Student: Which surface of the target does this binder cover?

Tutor: A patch made mostly of loops and rich in aromatic and aliphatic side chains, on MJ1514, a putative gamma-glutamylcyclotransferase from Methanocaldococcus jannaschii. The 67-residue minibinder lays two helices across it.

Student: The target sequence is: MEYVFVYGSLRKGFWNHEPYLKNSKFIGKGKTKEKYAMYVNIIPYVVENEKISHIVGEVYEVDEKTLKRIDCLEGHPDYYRRKKVSIILDSGKEIEAWLYFYPESCGILVESGDYKDYRG

The starting binder is: SRALRKRLRRLEIEIRHFENMLANVETRIREGASHQAELRRLRKDIRAELRKTRAEARVVKRLVDAS

How do they meet?

Tutor: The binder's first helix runs from target Tyr79 past Ile43 to Trp15, and its second lies against target Trp15 and Ile42. All structures, and all verdicts on whether binding rises, falls or holds, are computed rather than measured. Each step makes substitutions in the parent, the best design so far.

Student: Would H17F+R41Q be expected to raise or lower binding?

Tutor: The prediction is a rise, and this becomes the parent. In the first helix, binder His17 lies against target Glu74 and Tyr79; phenylalanine keeps both and adds Ile43 and Tyr80. Binder position 41, in the second helix, has no lasting contact either way. A nonpolar ring filling a largely hydrophobic pocket is a plausible explanation, though the substitutions are not separated.

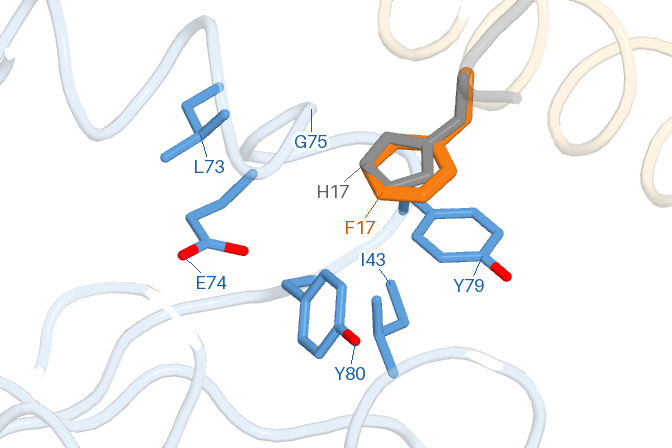
H17F, with the old side chain gray, the new one orange and target residues, including Ile43, Glu74, Tyr79 and Tyr80, blue. In every panel, a dashed line is a polar contact in that particular model; only those that persist from model to model count as bonds in the text.

Student: Is complex formation favoured or disfavoured by I13N+F18V?

Tutor: Strongly disfavoured, in the prediction. Binder Ile13, in the first helix, rests on target Asp78 and Tyr79, which asparagine only grazes. Along the same helix, valine gives up Phe18's faint contact with target Ile42, Tyr45 and Tyr79. Both remove nonpolar surface, so either could be responsible.

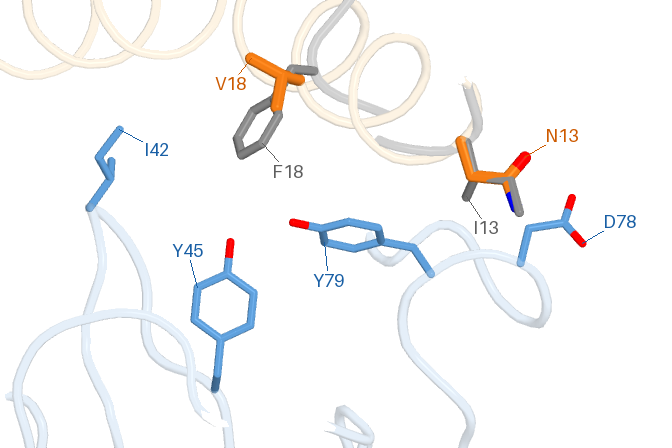
I13N+F18V beside target Ile42, Tyr45, Asp78 and Tyr79.

Student: Would one expect the E14R variant to bind less well than the parent?

Tutor: No, comparable binding is expected, so the parent stays. Binder Glu14, in the first helix, leans on target Tyr79, and arginine does too while adding a hydrogen bond. Reversing the charge seems to matter little here.

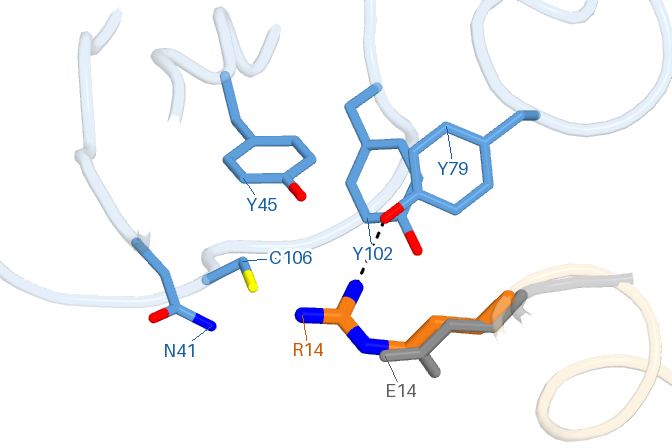
E14R with target Tyr45, Tyr79 and Tyr102.

Student: Is F18V+L42W predicted to raise or lower binding?

Tutor: Lower it greatly, by prediction. Binder Val18 again loses touch with the target. In the second helix, Leu42 meets target Trp15; tryptophan also reaches Phe14, and the binder shifts, parting its His35 from both rings. Crowding is plausible, but F18V is common to this loss and the earlier one.

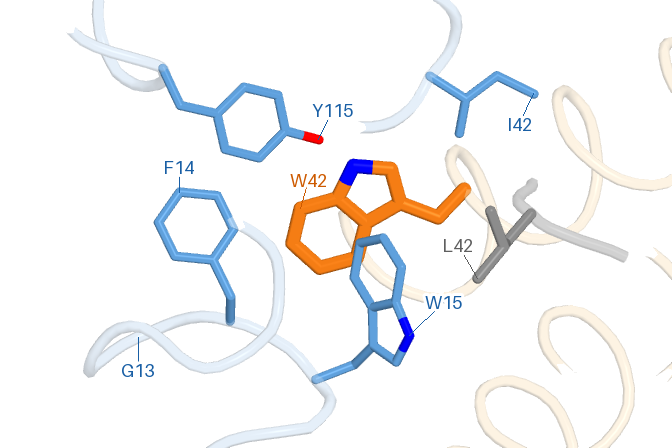
L42W near target Phe14, Trp15 and Ile42.

Student: Does F17L+R28L favour or disfavour the complex?

Tutor: It is predicted to disfavour it. Binder Leu17 keeps target Tyr79 and Tyr80 but trades Ile43 and Glu74 for Tyr102. Late in the binder's first helix, Arg28 hydrogen-bonds to target Asn16 and the Trp15 backbone; leucine cannot, and retains only the contact with target Pro19. Either loss may contribute.

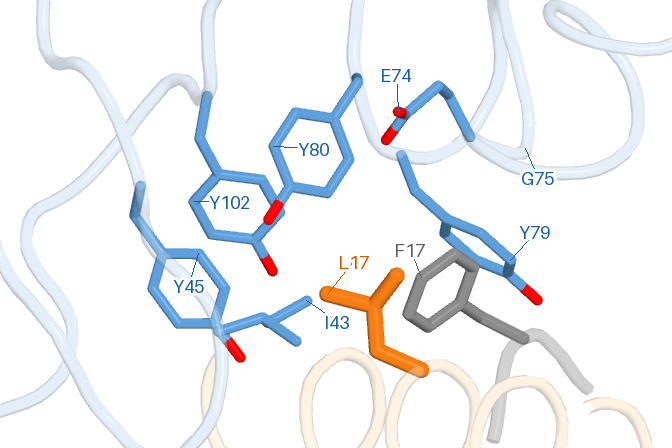
F17L among target Ile43, Glu74, Tyr79, Tyr80 and Tyr102.

Student: Is weaker binding predicted for M21F+Q41R?

Tutor: No, similar binding is predicted, and neither is kept. Binder position 21, in the first helix, touches target Ile43 as methionine or phenylalanine, while the binder's restored Arg41 stays off the target. The ring finds no new partner.

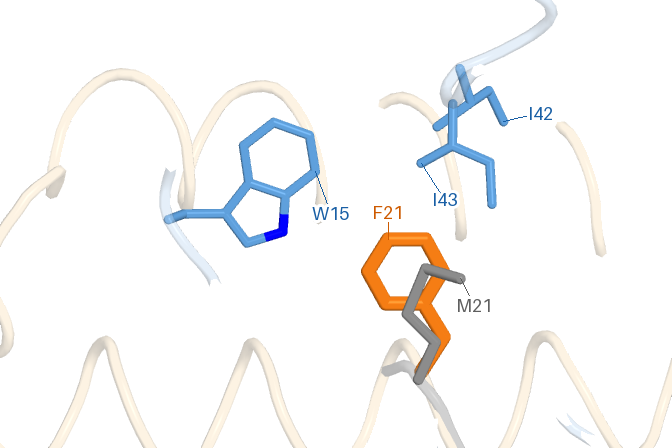
M21F beside target Trp15, Ile42 and Ile43.

Student: Relative to the parent, would I13K+L39I be expected to raise or lower binding?

Tutor: It is expected to lower it. Binder Lys13 stays against target Asp78 but loses Tyr79. In the second helix, binder position 39 meets target Trp15 as either leucine or isoleucine. The lost tyrosine contact may be the cost, although a poorer fit of Ile39 cannot be excluded.

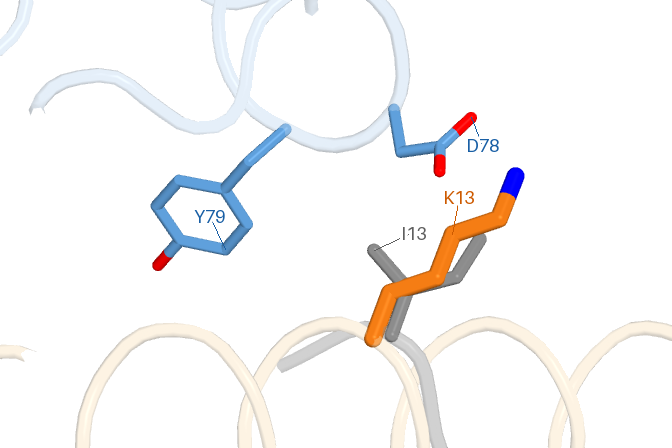
I13K next to target Asp78 and Tyr79.

Student: Is complex formation favoured or disfavoured by N24M?

Tutor: Neither; predicted formation is about unchanged, and the parent stays. Binder Asn24, in the first helix, just brushes target Asn16 and Tyr20, whereas methionine settles against target Trp15 and Leu73. The contacts do not explain why that extra packing earns nothing.

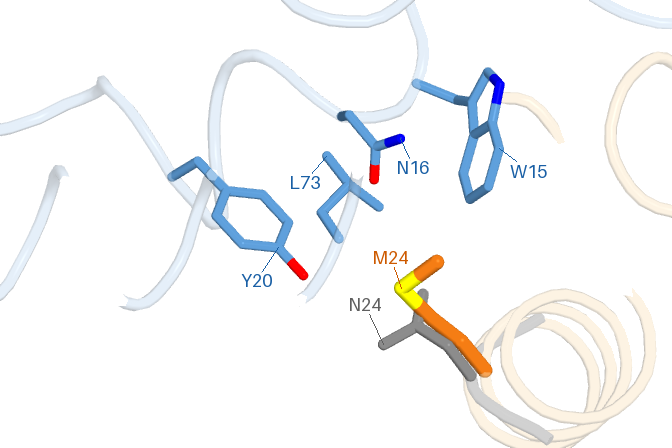
N24M with target Trp15, Asn16, Tyr20 and Leu73.

Student: Is the E14M+R28M variant expected to bind less well?

Tutor: No, it is expected to bind about as well, and it is not kept. Binder Met14 preserves the contact with target Tyr79. Binder Met28 gives up arginine's hydrogen bonds and only skims target Trp15, Asn16 and Pro19. Meanwhile binder Arg10 gains hydrogen bonds to target Tyr102 and the Asp78 backbone, which may compensate.

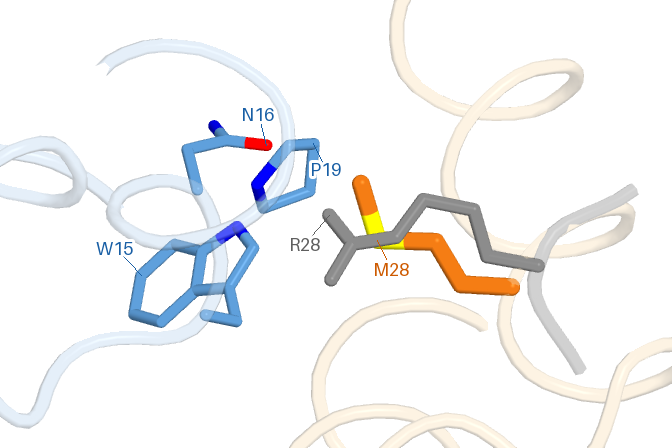
R28M near target Trp15, Asn16 and Pro19.

Student: Would I13K+E49V raise or lower predicted binding?

Tutor: Lower it, most likely. Binder Lys13 now scarcely reaches target Asp78 or Tyr79. In the second helix, binder position 49 touches target Ile42 as glutamate or valine, and elsewhere binder Met21 parts from target Ile43. Every replacement of Ile13 so far accompanies a loss, which suggests that its branched, nonpolar shape suits the tyrosine ring, though none comes alone.

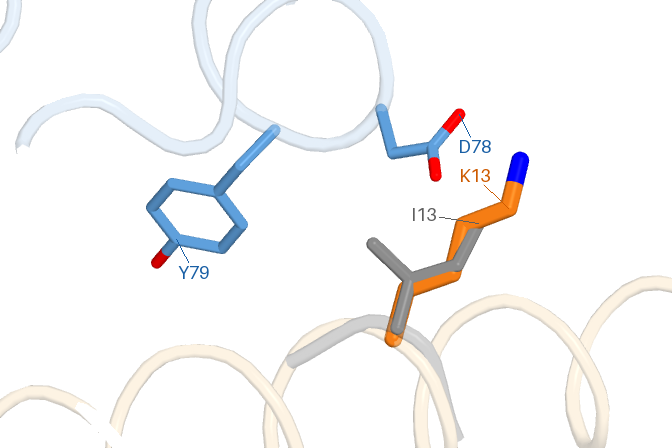
I13K alongside target Asp78 and Tyr79.

Student: Is the complex favoured or disfavoured by F17W+H35M?

Tutor: Heavily disfavoured, as modelled. Binder Trp17 still meets target Ile43, Tyr79 and Tyr80, and it hydrogen-bonds to the Glu74 backbone. In the binder's loop, Met35 covers target Phe14 and Trp15 as histidine does. But binder Glu14 leaves target Tyr79, and binder Arg28 loses its bond to the target's Trp15 backbone. The larger ring may nudge the first helix out of place, though Met35 could share the blame.

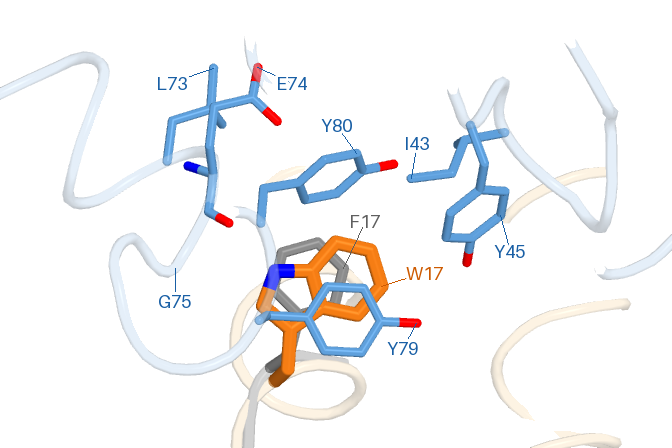
F17W among target Ile43, Glu74, Tyr79 and Tyr80.

Student: Is E14I+R28N expected to bind less well than the parent?

Tutor: Yes, slightly weaker binding is predicted. Binder Ile14 still lies on target Tyr79, while binder Asn28 makes only glancing contact with target Asn16 and Pro19. Asparagine may be too short to keep arginine's hydrogen bonds. Methionine loses them too without a net penalty, however, so that is at most part of the explanation.

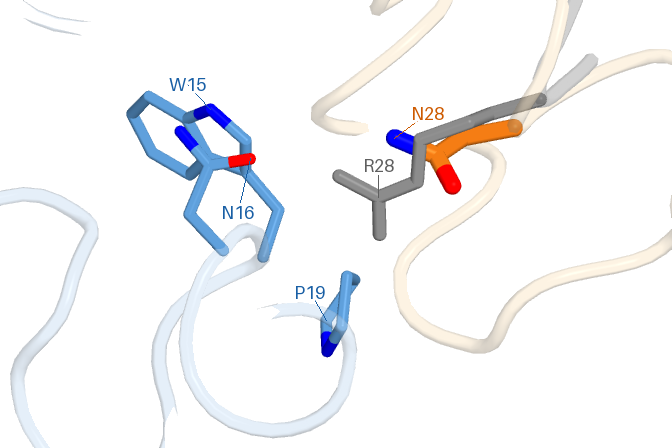
R28N with target Trp15, Asn16 and Pro19.

Student: Would F17Y be expected to raise or lower binding?

Tutor: Neither; predicted binding holds, and phenylalanine stays. Binder Tyr17 touches the same target residues: Ile43, Glu74, Tyr79 and Tyr80. The pocket appears to suit a six-membered aromatic ring, tolerating the hydroxyl without rewarding it.

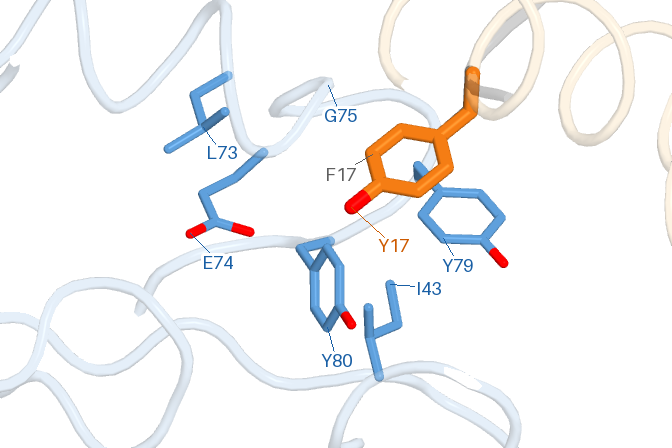
F17Y surrounded by target Ile43, Glu74, Tyr79 and Tyr80.

Student: Does R28Q favour or disfavour complex formation?

Tutor: It is predicted to favour it slightly, and this becomes the parent. Binder Gln28 keeps the hydrogen bonds to target Asn16 and the Trp15 backbone, while letting go of Pro19. One carbon longer than asparagine, it seems to have enough reach, and arginine's charge looks unnecessary. Other gains may help: binder Asn24 bonds to target Asn16, binder Arg10 bonds to target Tyr102, and binder Glu38 settles on target Trp15.

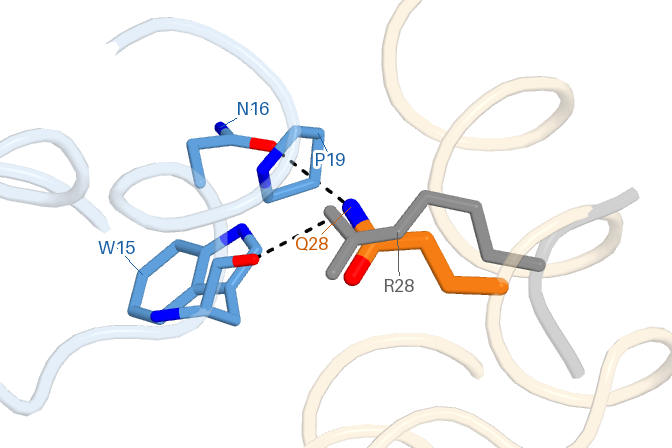
R28Q beside target Trp15, Asn16 and Pro19.

Student: Is the S34G+D45L variant predicted to bind less well than that parent?

Tutor: No, slightly better binding is predicted, and both substitutions carry forward. Binder position 34, in the loop, makes no lasting target contact as serine or glycine. In the second helix, binder Leu45 takes over aspartate's contact with target Ile42. Leucine is a more natural partner for that nonpolar side chain, and glycine might ease the turn, but their contributions cannot be told apart.

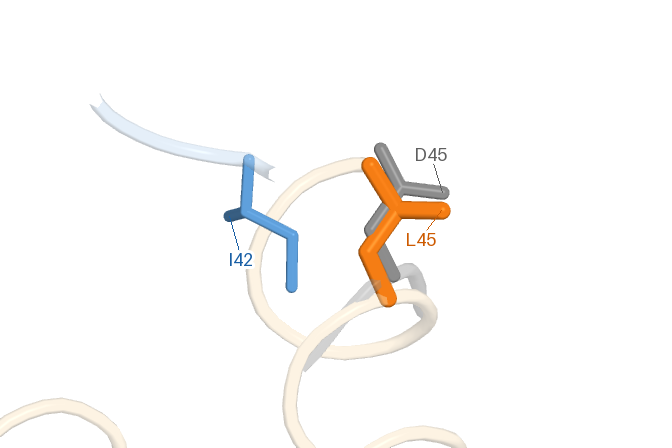
D45L next to target Ile42.

Student: Would F17L+E38F be expected to raise or lower binding?

Tutor: A large drop is predicted. Binder Leu17 again leaves target Ile43 and Glu74, lying among Tyr45, Tyr79, Tyr80 and Tyr102. In the second helix, binder Phe38 touches target Trp15 as glutamate does. As with the earlier Leu17, binder Ile13 loses target Asp78, binder Glu14 loses target Tyr79, and binder His35 loses target Phe14. That repetition suggests the ring at position 17 helps seat the whole binder, though Phe38 may add to the damage.

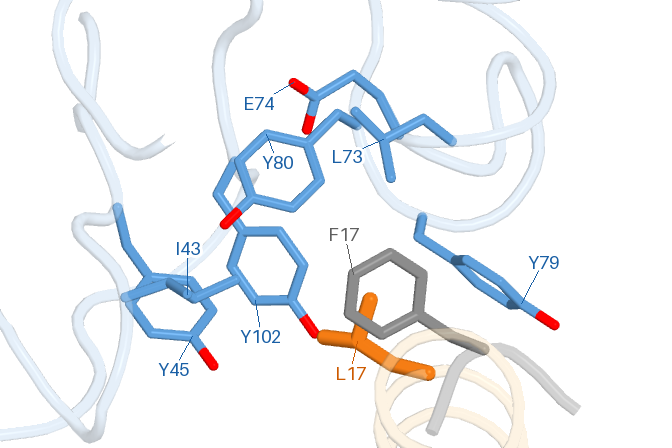
F17L with target Ile43, Tyr45, Glu74, Tyr79, Tyr80 and Tyr102.

Student: Is complex formation favoured or disfavoured by E14W?

Tutor: Disfavoured, in the prediction. Binder Trp14 keeps the contact with target Tyr79 and adds a hydrogen bond, but binder Ile13 loses its hold on that ring. Arginine makes such a bond without harm, so tryptophan's rigid bulk displacing a neighbour is the likelier cause.

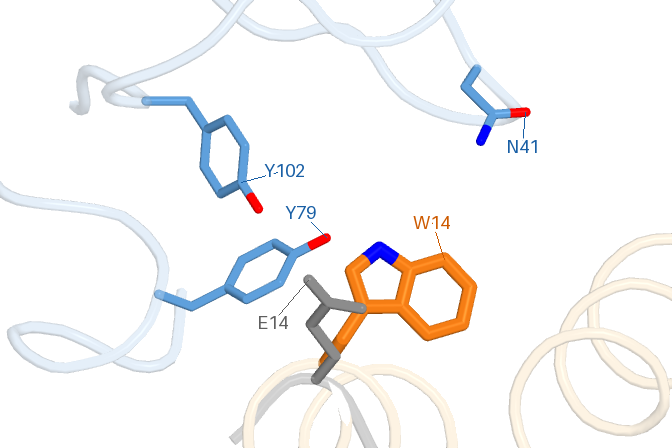
E14W near target Asn41, Tyr79 and Tyr102.

Student: Is E14K+S67D expected to bind less well than the parent?

Tutor: No, comparable binding is expected, and neither is kept. Binder Lys14 leans on target Tyr79 as glutamate does, again suggesting that a flexible chain of either charge will serve. Position 67, at the binder's C-terminus, has no stable target contact before or after.

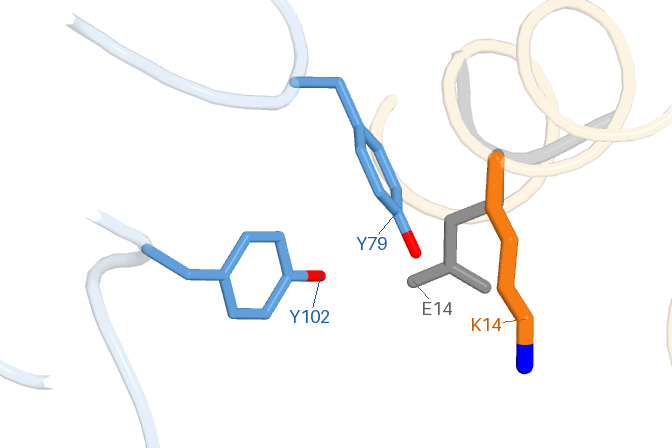
E14K beside target Tyr79 and Tyr102.

Student: Which design is best overall?

Tutor: The one carrying H17F+R28Q+S34G+R41Q+D45L. It is predicted to bind far better than the starting design, and its interface is modelled with confidence.

Its sequence is: SRALRKRLRRLEIEIRFFENMLANVETQIREGAGHQAELRQLRKLIRAELRKTRAEARVVKRLVDAS

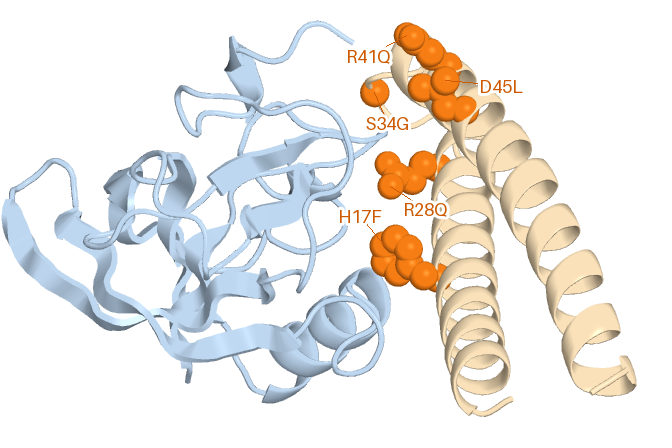
The whole final complex, with the target pale blue, the binder pale orange and side chains that differ from the start as orange spheres.

Student: So what does this target want from a binder?

Tutor: The predictions favour phenylalanine or tyrosine at binder position 17, among target Ile43, Glu74, Tyr79 and Tyr80. Flanking it, they favour binder Ile13 on target Asp78 and Tyr79, and methionine or phenylalanine at 21 on target Ile43. At binder position 28, glutamine has a slight edge, hydrogen-bonding to target Asn16 and the Trp15 backbone. Binder His35, Glu38, Leu39 and Leu42 gather around target Trp15, while binder Leu45 and Glu49 cover target Ile42. Binder position 14 accepts flexible side chains of either charge.

The predictions argue against tryptophan at binder position 14. With less certainty, because these substitutions come in pairs, they also disfavour leucine or tryptophan at 17, polar or charged side chains at 13, valine in place of Phe18, and tryptophan at 42.